Student: The target is a transcriptional regulator from Liquorilactobacillus, possibly just one domain of it, and the binder is a 65-residue minibinder.

Target: METSTFNYIAQIISEYPITDMYIGRLEKEKEITVVKHKELVYLRDNQRAVGRVLKKCITSVGKGVFDNITYDIIYELYLRETAILNLDGIANKTHLSVSQVKKRRQAFFKEVARERGIRI

Starting binder: MLRKMNENEVRKFFGRSRFYAVENDDESLIELVDEARELYWQGQNILQIFYDSLPEELKKKYAER

This is the structural model for those sequences.
Amino acid sequence: METSTFNYIAQIISEYPITDMYIGRLEKEKEITVVKHKELVYLRDNQRAVGRVLKKCITSVGKGVFDNITYDIIYELYLRETAILNLDGIANKTHLSVSQVKKRRQAFFKEVARERGIRI
Amino acid sequence: MLRKMNENEVRKFFGRSRFYAVENDDESLIELVDEARELYWQGQNILQIFYDSLPEELKKKYAER
């Protein structure tokens, strides 16, 4: 995955915990301008994409690496309010190598990109 | 003067700045944040590539803990 695409997806994932708050604030505006309407579509598409891939991990409905371990990796790196674990710490917690952690993260990112219609 | 930030703090800075711009219908600021975000991560990638090319002895001194 190209670096710019990777970091764009990382931004979207990291904002997932607060996306409902942002949507709520925009929907309460007296006037929904074109800029805000575009943002609402953007935020809802992001929320749906990340939510779908997280659901695969939580319910184990996904294939291969879309499981609770991958959920934990994404949570610790991107979703937790204040990050505690780095890649080494997550590898130790999950009993995986750092390489295996990175492969699981990349699979998650690729699936989020696919849900957003972003070419990788 | 901007303080030092880790990766998570940087994402919050870009995200909050972008949302502020949206709330104010400031399209120029939205574009500026998007460009700044892309440039920031390009710079980090270049620095990582440079680090990866270094002799092992020097890499040990600057490796992430």

Where do they meet?

Tutor: The site is mostly helical. The target offers a patch around Ala10, Gln11 and Tyr78, another formed by Tyr22, Arg25 and Leu26, and a stretch from Thr33 to Glu39. The binder faces them mainly with its first two helices. All structures and binding effects here are computed, not measured.

Student: Is Arg11→Met/Phe19→Arg/Glu23→Lys/Arg37→Ala in the binder predicted to raise, lower or preserve binding?

Tutor: Lower it, sharply, and no reliable complex emerges. In the starting design, Arg11 lies against the target's Ala10, Gln11 and Tyr78, and Phe19 against its Tyr22, Arg25 and Leu26. Glu23 forms a salt bridge with target Arg25, and Arg37 rests on target Gln11. With all of these changed together, none can take the blame alone.

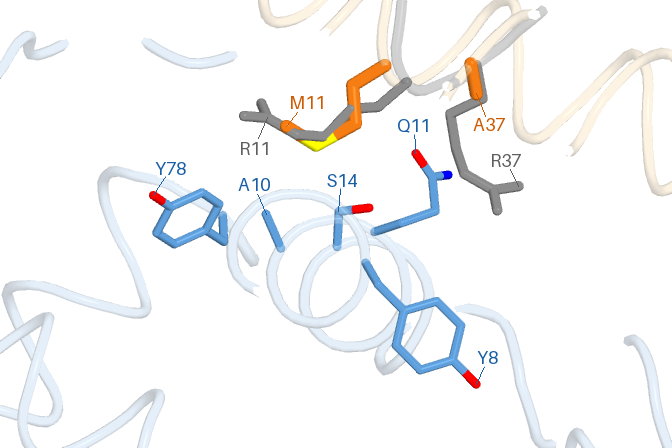
Arg11→Met and Arg37→Ala near target Ala10, Gln11 and Tyr78, with old side chains gray, new ones orange and target residues blue. Each close-up shows one of several predicted models, with close polar atoms joined by dashes; the text goes by what most predictions agree on, which may be fewer bonds.

Student: Does Arg11→Glu alone affect how the binder binds?

Tutor: It seems to: predicted binding weakens greatly, leaving the binder's placement uncertain. Arginine's long side chain packs against target Ala10, Gln11 and Tyr78, and there is a backbone hydrogen bond with that Gln11. Glutamate is shorter and oppositely charged, so it probably cannot fill the same role.

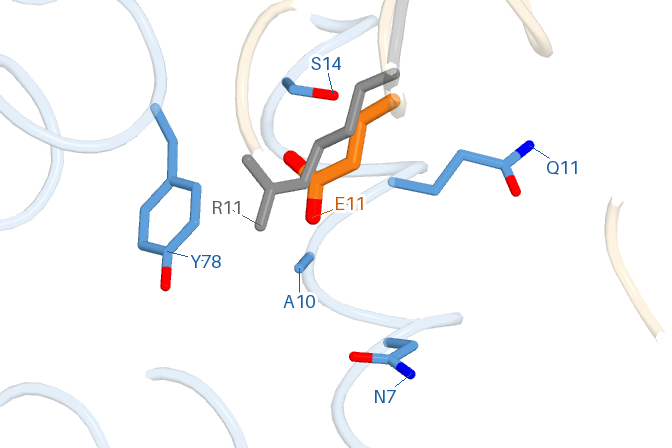
Arg11→Glu beside target Ala10, Gln11, Ser14 and Tyr78.

Student: Could Arg37→Leu boost binding?

Tutor: Yes, the model suggests it does, and this becomes the best design so far. Leucine only grazes target Gln11, where arginine packed. Meanwhile, the binder's Arg11 gains contact with target Ser14, and its Trp41 with target Tyr8, while Val22 loses target Leu26 and Asn45 loses target Thr3. The benefit may come from this small resettling rather than from leucine's own contact.

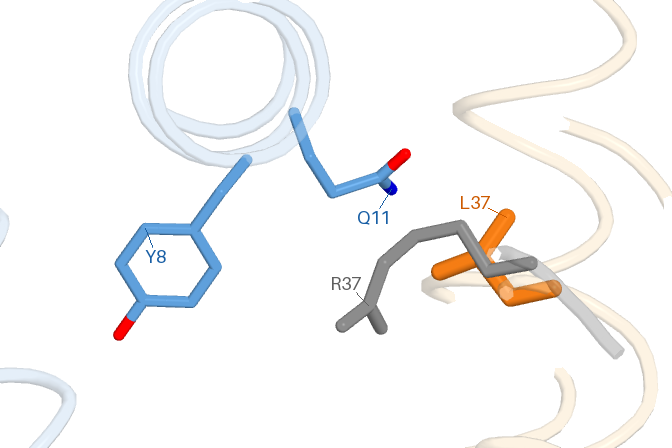
Arg37→Leu beside target Tyr8 and Gln11.

Student: How does Arg11→Gln/Lys12→Arg/Phe19→Tyr/Glu27→Ser look for binding?

Tutor: Very poor in the prediction, with no dependable pose. The candidate alters the packing residues at 11 and 19, along with Lys12, which hydrogen-bonds to the backbone of target Glu81, and Glu27, which lies on target Val35. Shortening position 11 is a plausible cause, though it isn't isolated.

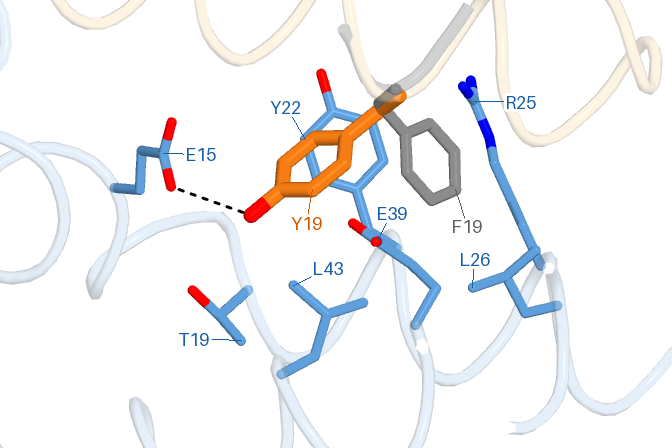
Phe19→Tyr among target Tyr22, Arg25, Leu26 and Glu39.

Student: What does Arg18→Asn/Trp41→Ser do to predicted affinity?

Tutor: Reduces it heavily, and the model cannot place the binder with confidence. Arg18 makes a salt bridge with target Glu39, and Trp41 covers target Asn7 and Tyr8. Asparagine has no charge and serine has little surface, so either loss could matter.

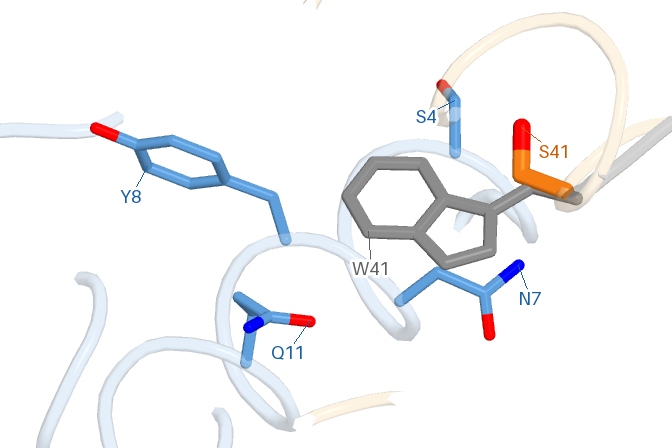
Trp41→Ser, overlaid on the earlier pose, near target Asn7 and Tyr8.

Student: Is the Lys12→Leu/Lys61→Glu candidate predicted to be the better binder?

Tutor: Yes, predicted better, so both replacements join Leu37 in the best design so far. Position 12 trades its hydrogen bond to the backbone of target Glu81 for packing on target Glu15 and Ile18, and the binder's Asn8 gains a hydrogen bond to target Ser14. Leucine suits isoleucine and the carbon stem of glutamate. Position 61 makes no lasting contact either way, so Leu12 is the likelier contributor.

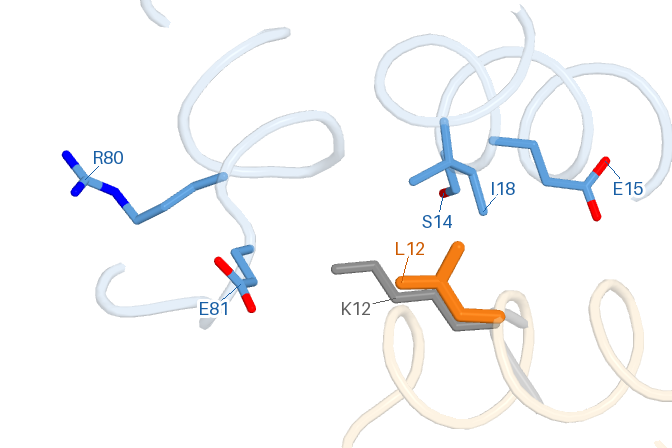
Lys12→Leu among target Ser14, Glu15, Ile18 and Glu81.

Student: Should Phe19→Arg by itself raise, lower or preserve binding?

Tutor: Lower it drastically, by the prediction, which gives no trustworthy complex. Phenylalanine lays a nonpolar ring against target Tyr22, Leu26 and the stem of Arg25. Arginine presumably loses that fit while bringing a positive charge close to another.

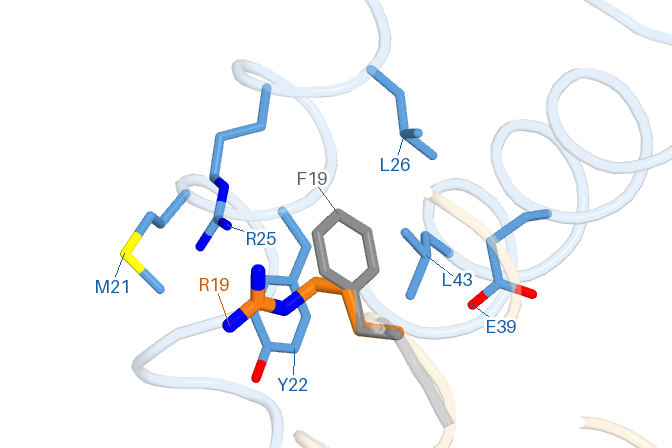
Phe19→Arg, overlaid on the earlier pose, near target Tyr22, Arg25 and Leu26.

Student: Does Asn8→Gln/Leu12→Lys/Val22→Ile/Trp41→Glu affect binding?

Tutor: It appears to: modelled binding falls steeply, and the pose becomes unreliable. Asn8 hydrogen-bonds to target Ser14 and the backbone of Leu77 and Tyr78, an arrangement a longer amide might disrupt. Also at stake are Leu12 on target Glu15 and Ile18, Val22 on target Lys36 and Glu39, and Trp41 on target Asn7. Their effects can't be separated.

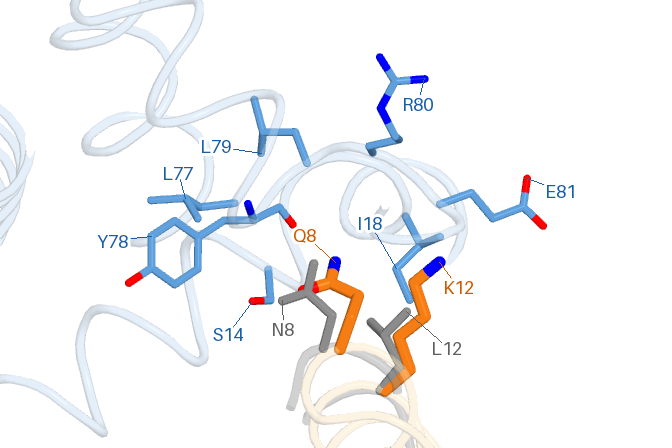
Asn8→Gln and Leu12→Lys, overlaid on the earlier pose, near target Ser14, Ile18 and Tyr78.

Student: Could Arg16→Pro/Glu27→Tyr strengthen binding?

Tutor: No, it is predicted to weaken it severely, with no convincing complex. Arg16 only brushes target Tyr22, but it sits in the binder's first helix, which carries much of the interface. Proline lacks the backbone hydrogen a helix needs and may distort it. A bulky tyrosine where Glu27 meets target Val35 could also contribute.

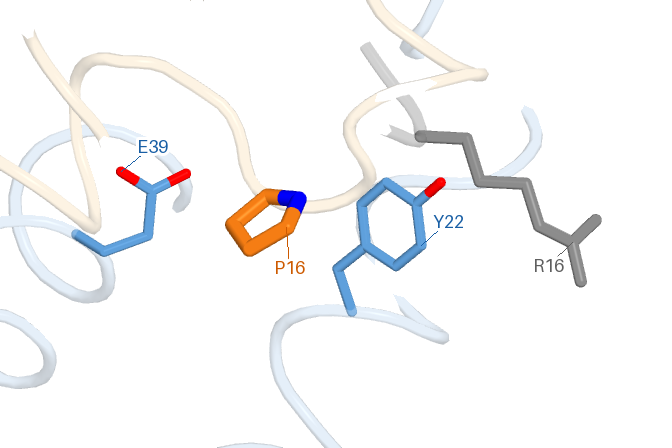
Arg16→Pro, overlaid on the earlier pose, near target Tyr22 and Glu39.

Student: How does Asn6→Asp/Val22→Thr/Asp25→Glu/Glu27→Met look?

Tutor: Much worse in the model, which finds no secure placement. Asp25, in a binder loop, hydrogen-bonds to target Thr33 and pairs with target Lys36; glutamate keeps the charge but may overreach. Threonine adds a hydroxyl where Val22 packs on target Lys36 and Glu39. Glu27's contact with target Val35 and Asn6's faint one with target Ala83 are also in play, so the cause stays open.

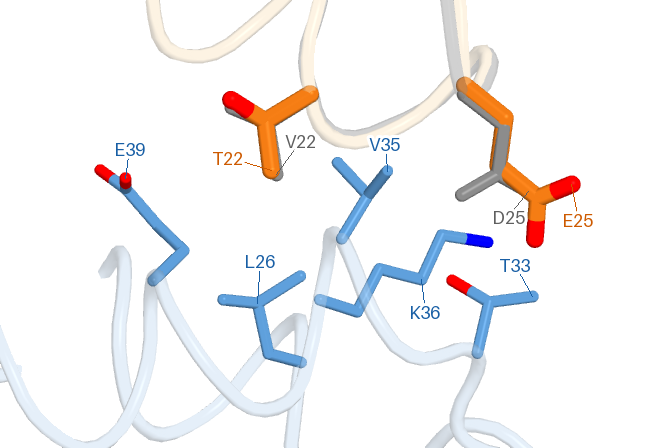
Val22→Thr and Asp25→Glu, overlaid on the earlier pose, near target Thr33, Lys36 and Glu39.

Student: What does Arg3→Lys/Glu27→Arg/Ser28→Asp/Leu37→Arg do to affinity?

Tutor: Raises it, as computed, and the whole set enters the best design so far. Arg27 packs on target Val35 as glutamate did, suggesting that either long stem can serve. The restored Arg37 only skims target Gln11, and positions 3 and 28 have no stable contact. The contacts don't explain this gain, but leucine at 37 is evidently dispensable here.

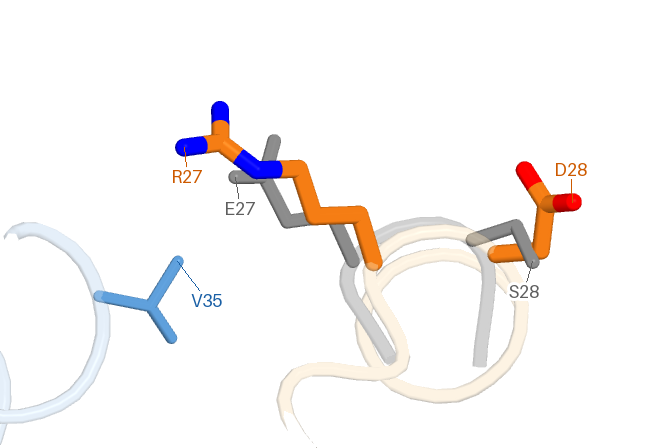
Glu27→Arg and Ser28→Asp near target Val35.

Student: On this new background, is Phe19→Arg predicted to give the better binder?

Tutor: No, predicted far worse, again without a credible pose. Phe19 still sits on target Tyr22, Arg25 and Leu26, and the changes elsewhere don't compensate for replacing it. The repeat supports the idea that this patch prefers a nonpolar ring.

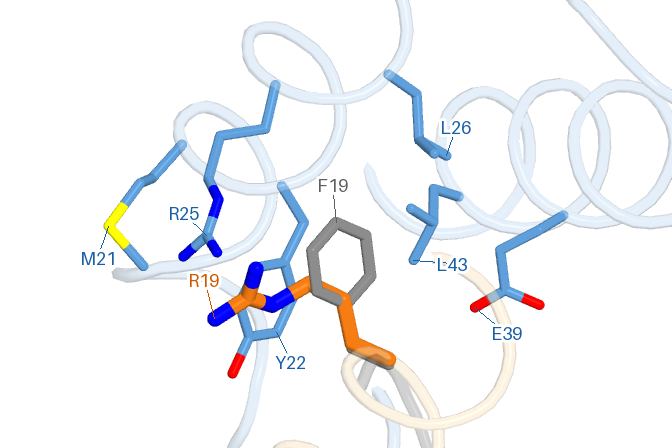
Phe19→Arg, overlaid on the earlier pose, beside target Tyr22, Arg25 and Leu26.

Student: Is Asn8→Gln/Leu12→Phe/Arg18→Glu/Asp25→Gly expected to raise, lower or preserve binding?

Tutor: Lower it greatly; the predicted arrangement is unreliable. Glu18 would face target Glu39 with a like charge instead of a salt bridge, and glycine has no side chain to offer target Thr33 or Lys36. Larger residues might also upset Asn8's bonds to target Ser14 and Tyr78, or Leu12's fit on target Glu15. Any of these could contribute.

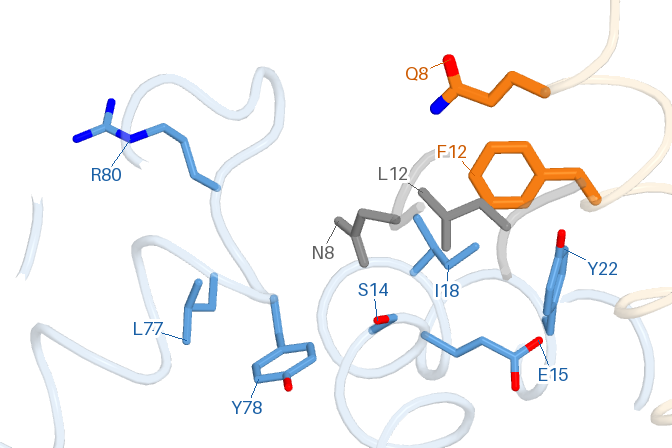
Asn8→Gln and Leu12→Phe, overlaid on the earlier pose, near target Ser14, Glu15 and Tyr78.

Student: Does Phe19→Tyr/Val22→Trp affect binding?

Tutor: It seems to: computed binding drops a long way, with no well-defined complex. Val22 nestles against target Val35, Lys36 and Glu39, where tryptophan may be too large. Tyrosine keeps the ring at 19 but adds a hydroxyl by target Tyr22, Arg25 and Leu26. It never appears alone, so its own effect is unknown.

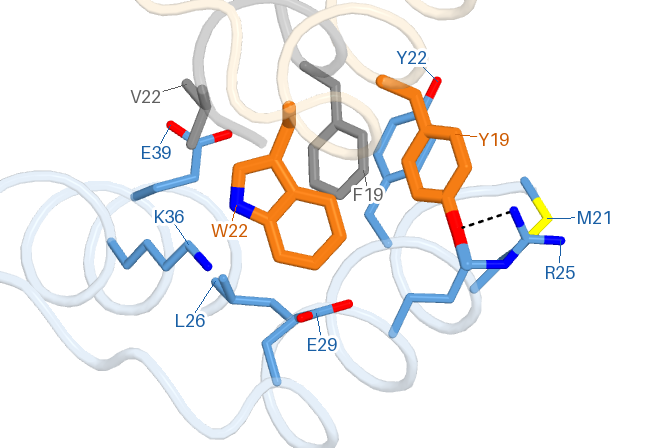
Val22→Trp and Phe19→Tyr among target Tyr22, Leu26, Lys36 and Glu39.

Student: Could Val10→Ile/Leu12→Lys/Arg27→Glu/Gln44→Glu boost binding?

Tutor: No, the prediction is weaker, though the pose holds. Lys12 recovers its hydrogen bond to the backbone of target Glu81 but gives up packing on target Glu15. The binder's Asn8 loses its bond to target Ser14 and its packing on Tyr78, and Trp41 leaves target Tyr8. New contacts from Asn8 to target Leu77 and Arg37 to target Gln11 apparently don't compensate. Position 27 stays on target Val35, while 10 and 44 make no consistent contact. This fits a preference for Leu12 without proving it.

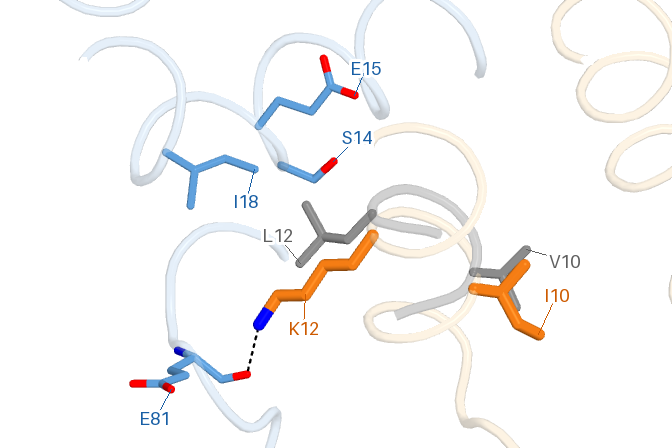
Leu12→Lys and Val10→Ile near target Ser14, Glu15, Ile18 and Glu81.

Student: How does Arg11→Lys/Val22→Ile look for binding?

Tutor: Poor: predicted binding deteriorates greatly, although the complex is still defined. Lysine keeps target Ala10, Gln11 and Ser14 but misses Tyr78, so charge alone may not substitute for arginine's broad, flat tip. Ile22 keeps target Glu39 but loses Val35 and Lys36. Nearby, the binder's Asp25 parts from target Thr33 and its Arg27 from Val35, as though the extra bulk lifts that end away. Asn8 gains a bond to the backbone of target Leu77, but either replacement could outweigh that.

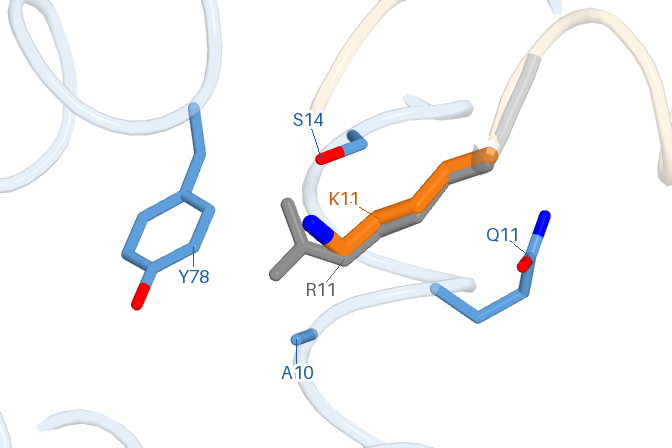
Arg11→Lys beside target Ala10, Gln11, Ser14 and Tyr78.

Student: Which design is best overall?

Tutor: The one carrying Arg3→Lys/Lys12→Leu/Glu27→Arg/Ser28→Asp/Lys61→Glu, with position 37 back to arginine. It is predicted to bind far better than the start, with a confidently modelled interface.

Final binder: MLKKMNENEVRLFFGRSRFYAVENDDRDLIELVDEARELYWQGQNILQIFYDSLPEELKKEYAER

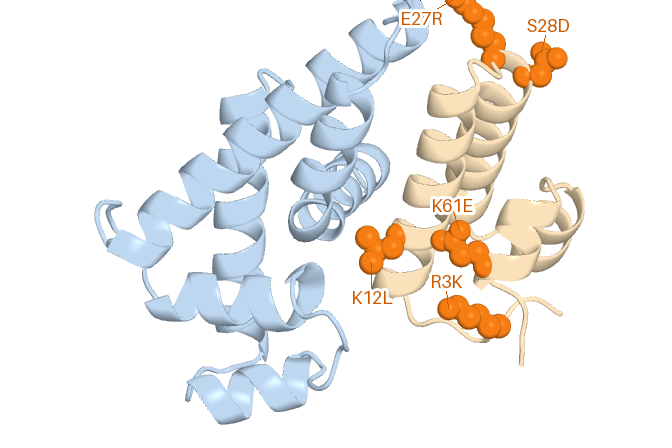
The final complex, with the target pale blue, the binder pale orange and side chains that differ from the start as orange spheres.

Student: So what does this target want from a binder?

Tutor: Most clearly, the predictions favor arginine at binder position 11, spanning target Ala10, Gln11, Ser14 and Tyr78, and phenylalanine at 19, against target Tyr22, Arg25 and Leu26. Glutamate at 11 and arginine at 19 are each enough to spoil the modelled complex.

The other preferences rest on combined replacements. The predictions favor leucine at 12 against target Glu15, a compact valine at 22, and a short amide, Asn8, bonding to target Ser14 and Tyr78. They also favor keeping the binder's Arg18, Glu23 and Asp25 paired with the target's Glu39, Arg25 and Lys36, respectively. A long side chain at 27 covers target Val35, and the large ring of Trp41 covers target Asn7 and Tyr8.

They argue against proline in the first helix, extra bulk at 22, and removing or reversing the paired charges. Even conservative replacements deserve caution where the fit is close.